Designing a nanobody against a DUF938 domain protein from Rhodobacterales

Target sequence: MKKPLILPDSPHLKDQTGDGRLHAPSAARNQEPIAEVLAQILPERGDVLELASGTGQHICAFAARWPDLTWQPSDVEDDRLDSVGAWGREAKLANLREAIRLDAVGGWDALGKTYDFIYVVNLLHLISDDQAAAVLSGMAGALSPGGQVMIYGPFSDNSAFRSEGDASFHSSLQSQDPEIGYKDSQWVLSRLEAAGLKDLSERQMPANNLILYAVKSSCS

Starting nanobody: QVQLQESGGGLVEAGGSLRLSCLGSGLNLALYDVGWFRQAPGKEREFVASINLRDGSTNYADSVKGRFTISRDNAKNTVYLQMSSLKPEDTAVYYCAGDRGSIAAVWGQGTQVTVSS

A model of the two together, with the target as the first chain:
Amino acid sequence: MKKPLILPDSPHLKDQTGDGRLHAPSAARNQEPIAEVLAQILPERGDVLELASGTGQHICAFAARWPDLTWQPSDVEDDRLDSVGAWGREAKLANLREAIRLDAVGGWDALGKTYDFIYVVNLLHLISDDQAAAVLSGMAGALSPGGQVMIYGPFSDNSAFRSEGDASFHSSLQSQDPEIGYKDSQWVLSRLEAAGLKDLSERQMPANNLILYAVKSSCS
Amino acid sequence: QVQLQESGGGLVEAGGSLRLSCLGSGLNLALYDVGWFRQAPGKEREFVASINLRDGSTNYADSVKGRFTISRDNAKNTVYLQMSSLKPEDTAVYYCAGDRGSIAAVWGQGTQVTVSS
Repeated sequence: MKKPLILPDSPHLKDQTGDGRLHAPSAARNQEPIAEVLAQILPERGDVLELASGTGQHICAFAARWPDLTWQPSDVEDDRLDSVGAWGREAKLANLREAIRLDAVGGWDALGKTYDFIYVVNLLHLISDDQAAAVLSGMAGALSPGGQVMIYGPFSDNSAFRSEGDASFHSSLQSQDPEIGYKDSQWVLSRLEAAGLKDLSERQMPANNLILYAVKSSCS
Repeated sequence: QVQLQESGGGLVEAGGSLRLSCLGSGLNLALYDVGWFRQAPGKEREFVASINLRDGSTNYADSVKGRFTISRDNAKNTVYLQMSSLKPEDTAVYYCAGDRGSIAAVWGQGTQVTVSS
């Protein structure tokens, strides 16, 4: 039986505008670097699923920038779903769908459709290895033929931390829950490959993060 | 009690300089990604600069590259934003914010910077 997705607490995400929109500093910081990569890889048209949308800052900005794509936010937490809704109401974008409740670990059967692009930002280090494997498998299974997956966040490389600060952050995560922490980038890529995805790659990102990427074959 | 306190804002003429400070209380800023953000009246809050807890690397918004420098003094538990060649467009409330990889975030109350022409 799969354990439901339970993220660590984030007690400092406060409504600073009074209109229901939560703000995350990390989302504001990494929005443009991620958008620069998206400009190189997004399809011209299609459906995009964001997992663990958090505050909704990213997907609202991206939906505004790429109006020919249809953007589907998702999360599990009520305050996050409410924040995504508040961002969407302010943005007034025809191509941004209402957020859905999606447990990225075990909720894939209820999804009922496939997507041309699926991405997640800053999730895998906050969940267990078994949960991460389930997320990766679910993403691969929900891709349409020719679809793409993108994963952004901090990772280890060949079981080595890429800085002392990464080692410290990983230890901090494990002190909260010994089952969570950094995933190895090679492990993630190998899971995507085992799920049948190809064209595996990684890119260096600011703040010592990575983008991990793979493509589902167009041929069925 | 965990908080961030910005200081160093004020009125300055175009072309001038200011240094903003972000002091941590009840948290060790060396364990946080720390960033500066700004919000002008009627506009969305935008990213200005950040310093990564993990490798000390810095990142800047294009609008401030070459003019602003973020730095950290861990002994004083303080992060700085050195602003030079200031323009009227830099007028905003500047916020310091810290997070630990999206699991803990804290915002300061803000400090006003006004650049006169």

The site centres on the target helix carrying P25, S26 and R29. In the starting design, binder D33 and D99 form salt bridges with target R29, while framework residues F37 and W107 cover target P25. Binder R54 in CDR2 pairs with target D166, and CDR3 reaches target H125, L126 and L173.

All structures and outcomes are computed, and none is confirmed by experiment. Numbering runs sequentially along each chain, without an antibody scheme. Mutations are always in the binder, and each trial is compared with the reference, the best design so far.

Trial 1. Is this binder improved by D33Q and S102R?

Result: It appears not; predicted binding worsens sharply. Glutamine removes the CDR1 charge that pairs with target R29, and arginine adds bulk where CDR3 only grazes target S10, S26 and N122. Either could be responsible, as the variant has no reliable pose to inspect.

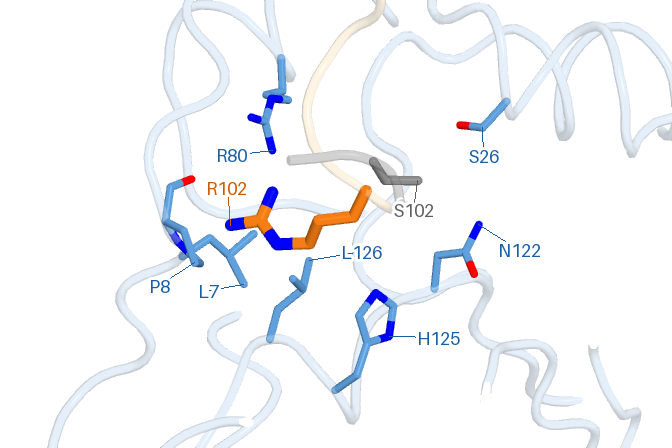
S102R laid onto the earlier pose near target S26, R80 and N122, with the old side chain gray, the new one orange and target residues blue. Only one of the repeated predictions is pictured each time, with dashes for its possible hydrogen bonds; only those that persist from model to model count as bonds in the text.

Trial 2. Compared with the reference, does the D33Y and I103L version bind better?

Result: No, predicted binding declines. Tyrosine also gives up the salt bridge to target R29, while leucine reshapes a CDR3 side chain that rests against target P8, L126 and L173. The placement is too uncertain to reveal new contacts.

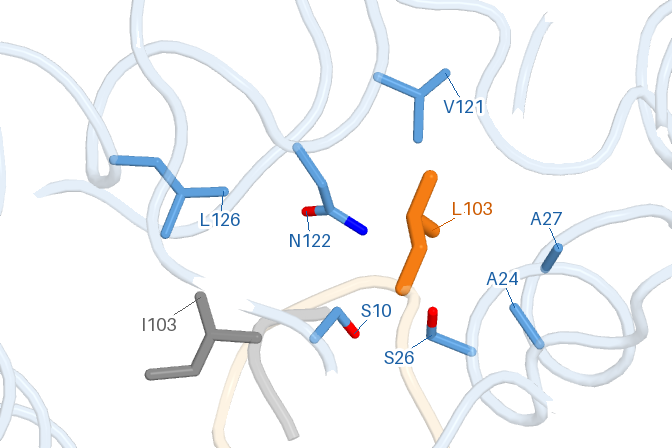
I103L laid onto the earlier pose near target S26, N122 and L126.

Trial 3. What is the binding outcome of L53K and G98I?

Result: A large predicted reduction. In the reference, L53 in CDR2 just brushes target G165, and G98 in CDR3 brushes target P25. No dependable pose emerges, but the added charge or the loss of a small, flexible glycine may disturb these loops.

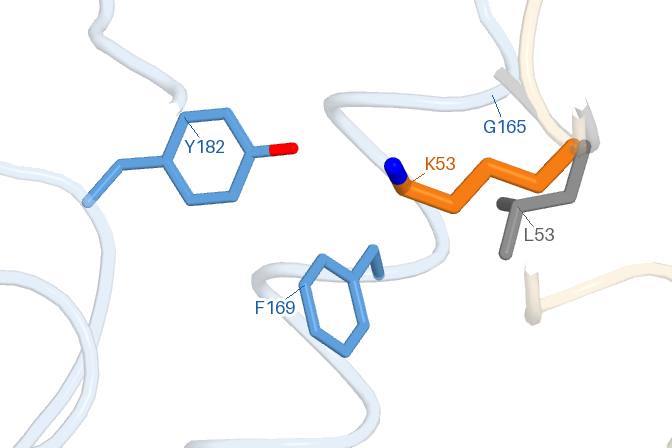
L53K near target G165, F169 and Y182.

Trial 4. Is this binder improved by D55V and A104Y?

Result: It appears so, by prediction, and this becomes the reference. Both original residues are at the margin of contact. Now V55 in CDR2 lies against target loop residues A207 and N208, and Y104 in CDR3 spreads over target D9, L22, D79 and R80. The added packing plausibly outweighs the hydrogen bonds lost by binder R45 and W107.

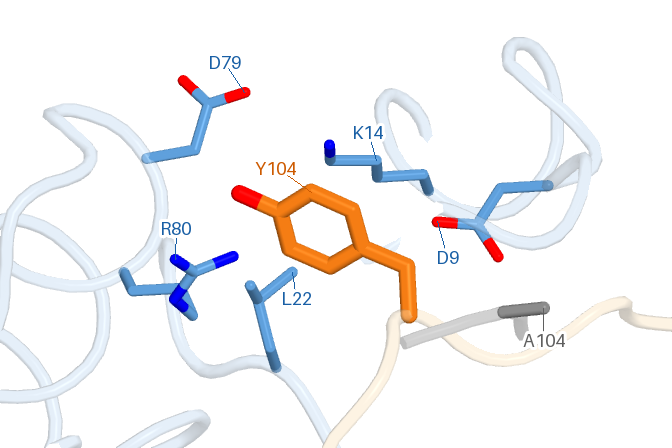
A104Y near target D9, L22, D79 and R80, with the old binder laid onto the new pose.

Trial 5. Against the reference, do A97L and S102E improve binding?

Result: No, modelled binding falls. In CDR3, L97 keeps target P25 and adds H23, but E102 only trades faint contact with target S26 and L126 for faint contact with A52, S53 and G54. Binder N52, D99 and Y104 each lose packing, suggesting that the larger side chains unsettle the fit.

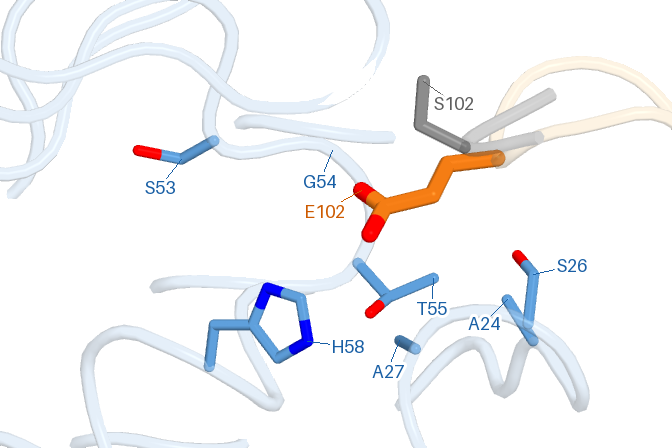
S102E near target S26, S53 and G54.

Trial 6. What is the binding outcome of L31D and S102L?

Result: A steep predicted drop. L31 in CDR1 sits against target S168 and F169, a ring poorly suited to aspartate, and leucine again enlarges position 102. Without a trustworthy pose, both explanations remain guesses.

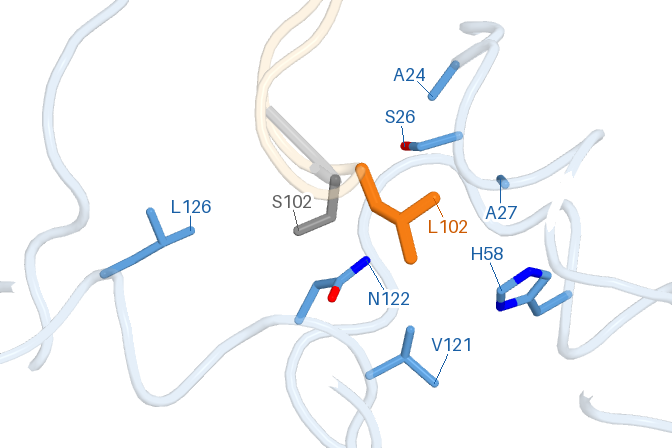
S102L near target S26, N122 and L126.

Trial 7. Is this binder improved by N52D and G101S?

Result: It appears so in the prediction, and both mutations are carried forward. G101 in CDR3 only skims target S26 and N122, whereas S101 meets target H125 and F169 and hydrogen bonds to H125 through its backbone. In CDR2, D52 keeps target A207 but leaves R29. The pose shifts, and the closer fit at 101 may be what helps.

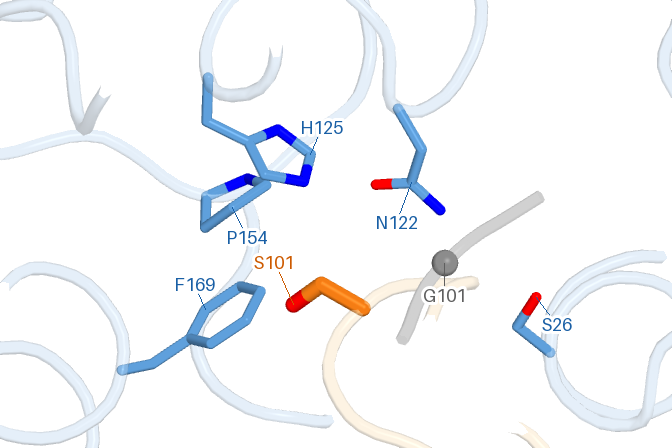
G101S near target N122, H125 and F169.

Trial 8. Relative to the reference, does the D99G and I103T version bind better?

Result: No, computed binding declines greatly, with no credible pose. Glycine removes the side chain that touches target P25 and S26 and pairs with R29. Threonine offers less nonpolar surface to target L126 and F169. Both CDR3 losses could matter.

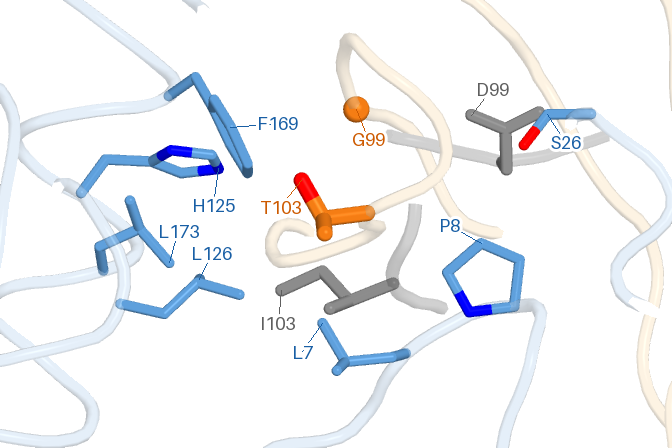
D99G and I103T near target S26, L126 and F169.

Trial 9. What is the binding outcome of D33E and D52L?

Result: A predicted reduction. E33 retains the salt bridge to target R29 and also reaches P25 and S26, but L52 loosens the contact with target A207. The pose moves, and binder F47 and S50 slip off R29. Keeping the charge at 33 is apparently not enough.

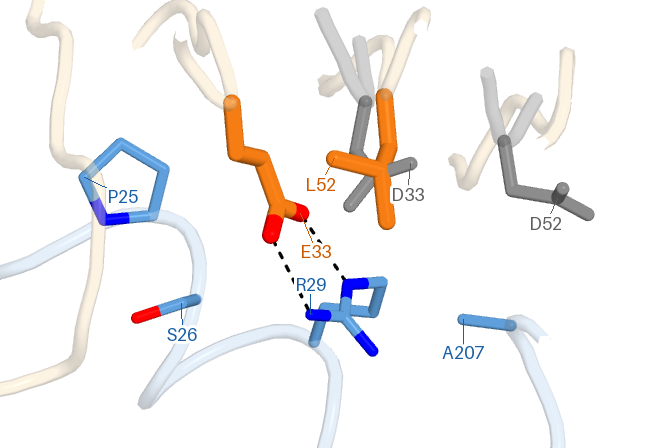
D33E and D52L near target P25, R29 and A207.

Trial 10. Is this binder improved by R54T and S101Y?

Result: It appears not; expected binding is far weaker. In the reference, R54 pairs with target D166 and hydrogen bonds to S163, A207 and N209. Threonine lacks its reach and charge, and tyrosine at 101 may crowd target H125 and F169. The variant cannot be placed reliably.

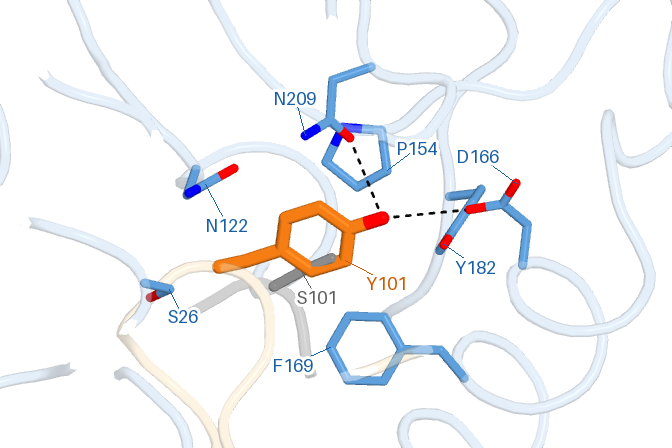
S101Y near target N122, F169 and Y182.

Trial 11. Compared with the reference, do L31I and N59D improve binding?

Result: No, predicted binding falls heavily. Residue 31 grazes target S168 either way, and residue 59 in CDR2 swaps marginal contact with target P33 and P206 for marginal contact with R29. Some binder contacts are lost at F47, L53 and R54, and others gained at D99 and S102. They do little to explain so large a fall.

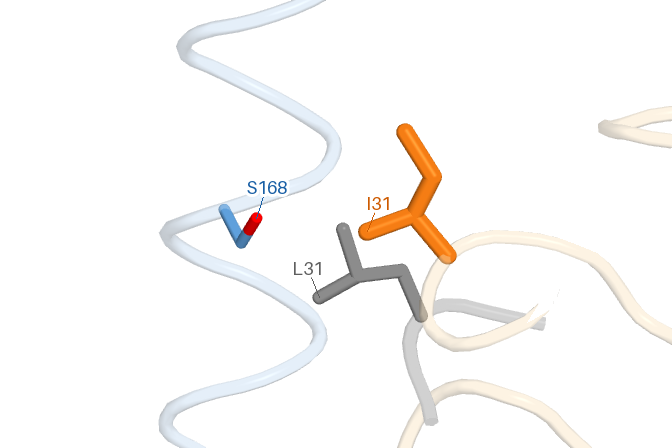
L31I beside target S168.

Trial 12. What is the binding outcome of A97Q and R100I?

Result: A major predicted loss. In CDR3, glutamine puts a longer, polar group where alanine meets target P25, and isoleucine replaces an arginine lying against target F169. Arginine can stack favorably on aromatic rings, but no convincing pose is available to test that explanation.

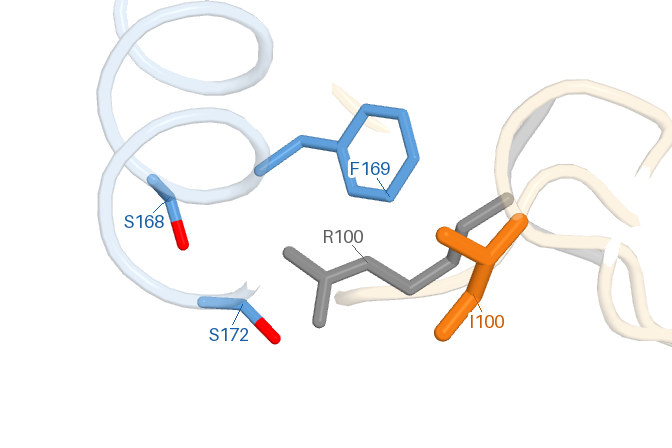
R100I laid onto the earlier pose near target S168, F169 and S172.

Trial 13. Is this binder improved by D52N and R100L?

Result: It appears not; modelled binding is much worse. The restored N52 moves from target A207 to R29, and L100 still touches target F169. As the pose shifts, binder F47 and S50 lose R29. Nonpolar contact may be only part of what R100 supplies, though the reversion could also contribute.

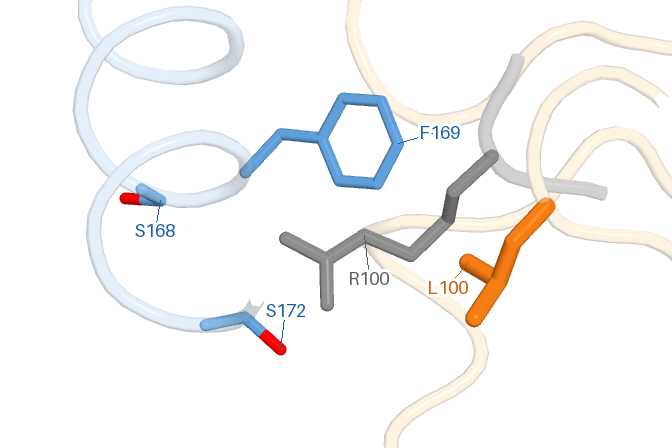
R100L near target S168, F169 and S172.

Trial 14. Against the reference, does the V55N and D99A version bind better?

Result: No, predicted binding declines severely. A99 keeps target P25 but loses S26 and the salt bridge to R29. N55 gives up target N208 and scarcely reaches A207. The pose changes too, so weakening both attachments probably lets the binder slide.

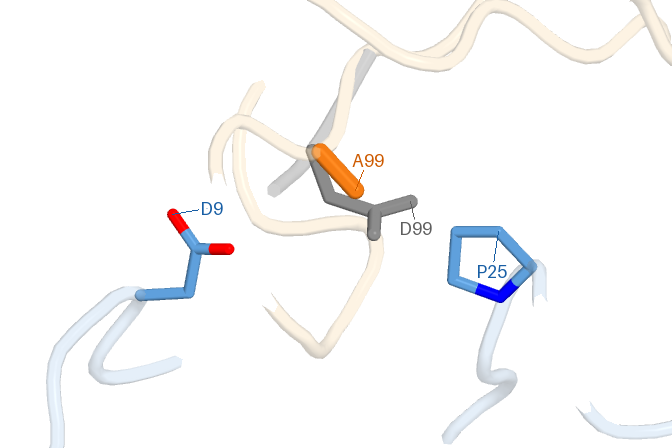
D99A near target D9 and P25, with the old binder laid onto the new pose.

Trial 15. What is the binding outcome of L31V and D52E?

Result: A large computed reduction. V31 gains target F169 and S172, and the longer E52 adds target R29 to A207. In the shifted pose, however, binder F47 and S50 lose R29, and L53 loses target G165. The local gains may come at the expense of the wider fit.

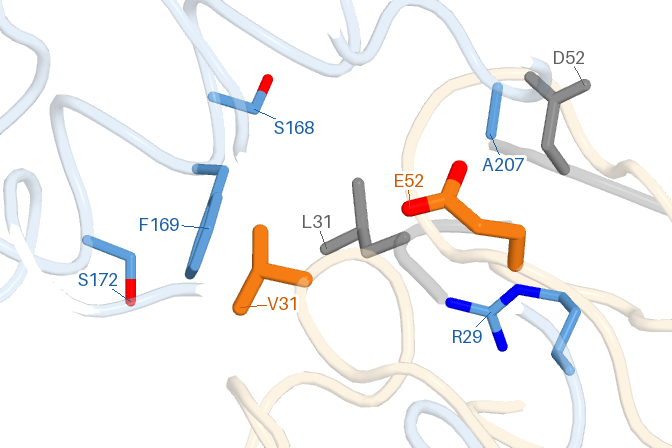
L31V and D52E near target R29, F169 and A207.

Trial 16. Is this binder improved by N28Y and A105L?

Result: It appears so; predicted binding improves, giving a new reference. Position 28 in CDR1 has no lasting target contact before or after. In CDR3, A105 touches target P25, whereas L105 nestles against target L13, H23 and A24 and forms a backbone hydrogen bond with S10. The pose shifts, bringing binder Y32 to target N122 and F169. Burying the leucine is the likelier cause, although it is not tested alone.

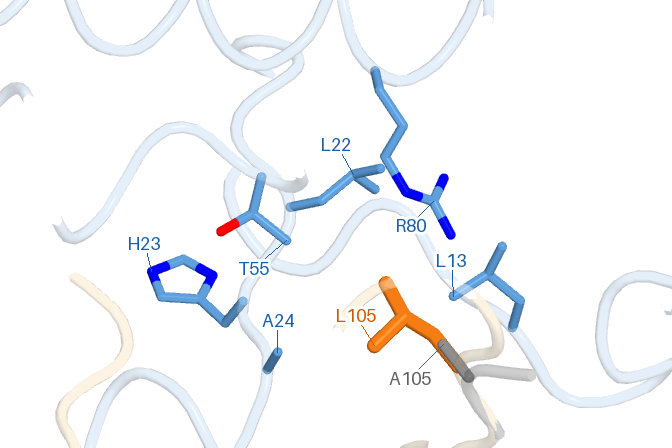
A105L near target L13, H23 and A24, with the old binder laid onto the new pose.

Trial 17. Compared with the reference, do A30V and I103R improve binding?

Result: Yes, predicted binding improves, and both are kept. Residue 30 in CDR1 still only brushes target F169, S172 and Q176. Like isoleucine, R103 contacts target L126 and hydrogen bonds to R80 through its backbone. It adds a salt bridge with target D75 and a hydrogen bond to the backbone of target A52, which plausibly outweigh the nearby positive charge of R80.

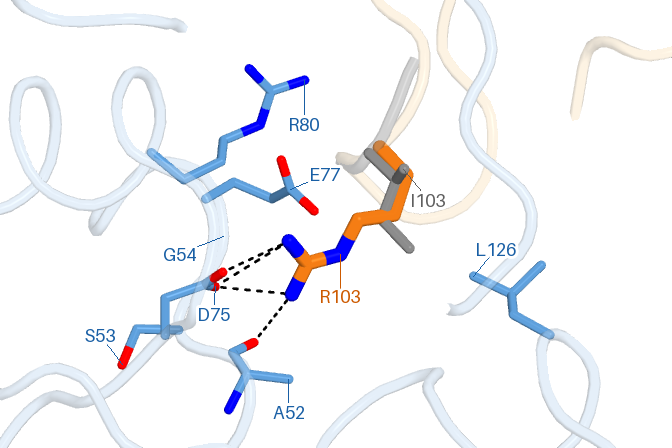
I103R near target A52, D75, R80 and L126.

The best design is that of trial 17, carrying N28Y, A30V, N52D, D55V, G101S, I103R, A104Y and A105L. It is predicted to bind far better than the start, with a confidently modelled interface.

Final nanobody: QVQLQESGGGLVEAGGSLRLSCLGSGLYLVLYDVGWFRQAPGKEREFVASIDLRVGSTNYADSVKGRFTISRDNAKNTVYLQMSSLKPEDTAVYYCAGDRSSRYLVWGQGTQVTVSS

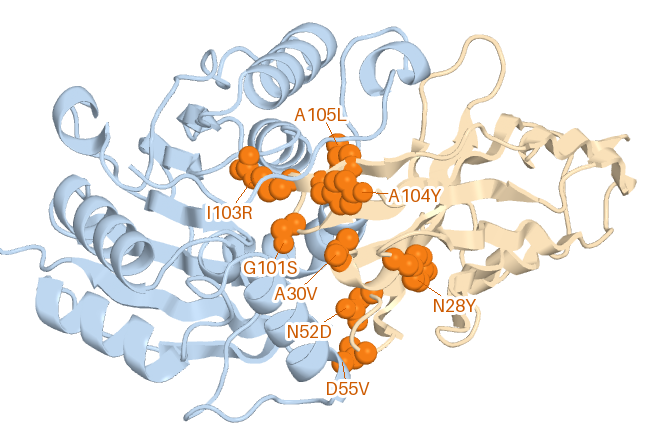
The whole final complex, with the target pale blue, the binder pale orange and side chains that differ from the start as orange spheres.

What does this target want from a binder? Since mutations come in pairs, individual preferences are inferences. The predictions favor aspartates at binder 33 and 99 against the P25 to R29 helix; in the final pose D33 pairs with target R29 and D99 hydrogen bonds to target S26. They favor arginines at 54, 100 and 103, facing target D166, F169 and D75 respectively. Compact D52 and V55 suit target A207, and S101 suits target H125. Larger nonpolar surfaces suit the end of CDR3, where Y104 finishes against target L7 and P8, and L105 against L13, L22 and A24, beside the framework rings F37 and W107.

The predictions discourage removing the charges at 33, 54, 99 or 100, enlarging A97 or S102, lengthening D52, or replacing L31. They also give little reason to value a new contact when the fit around it loosens.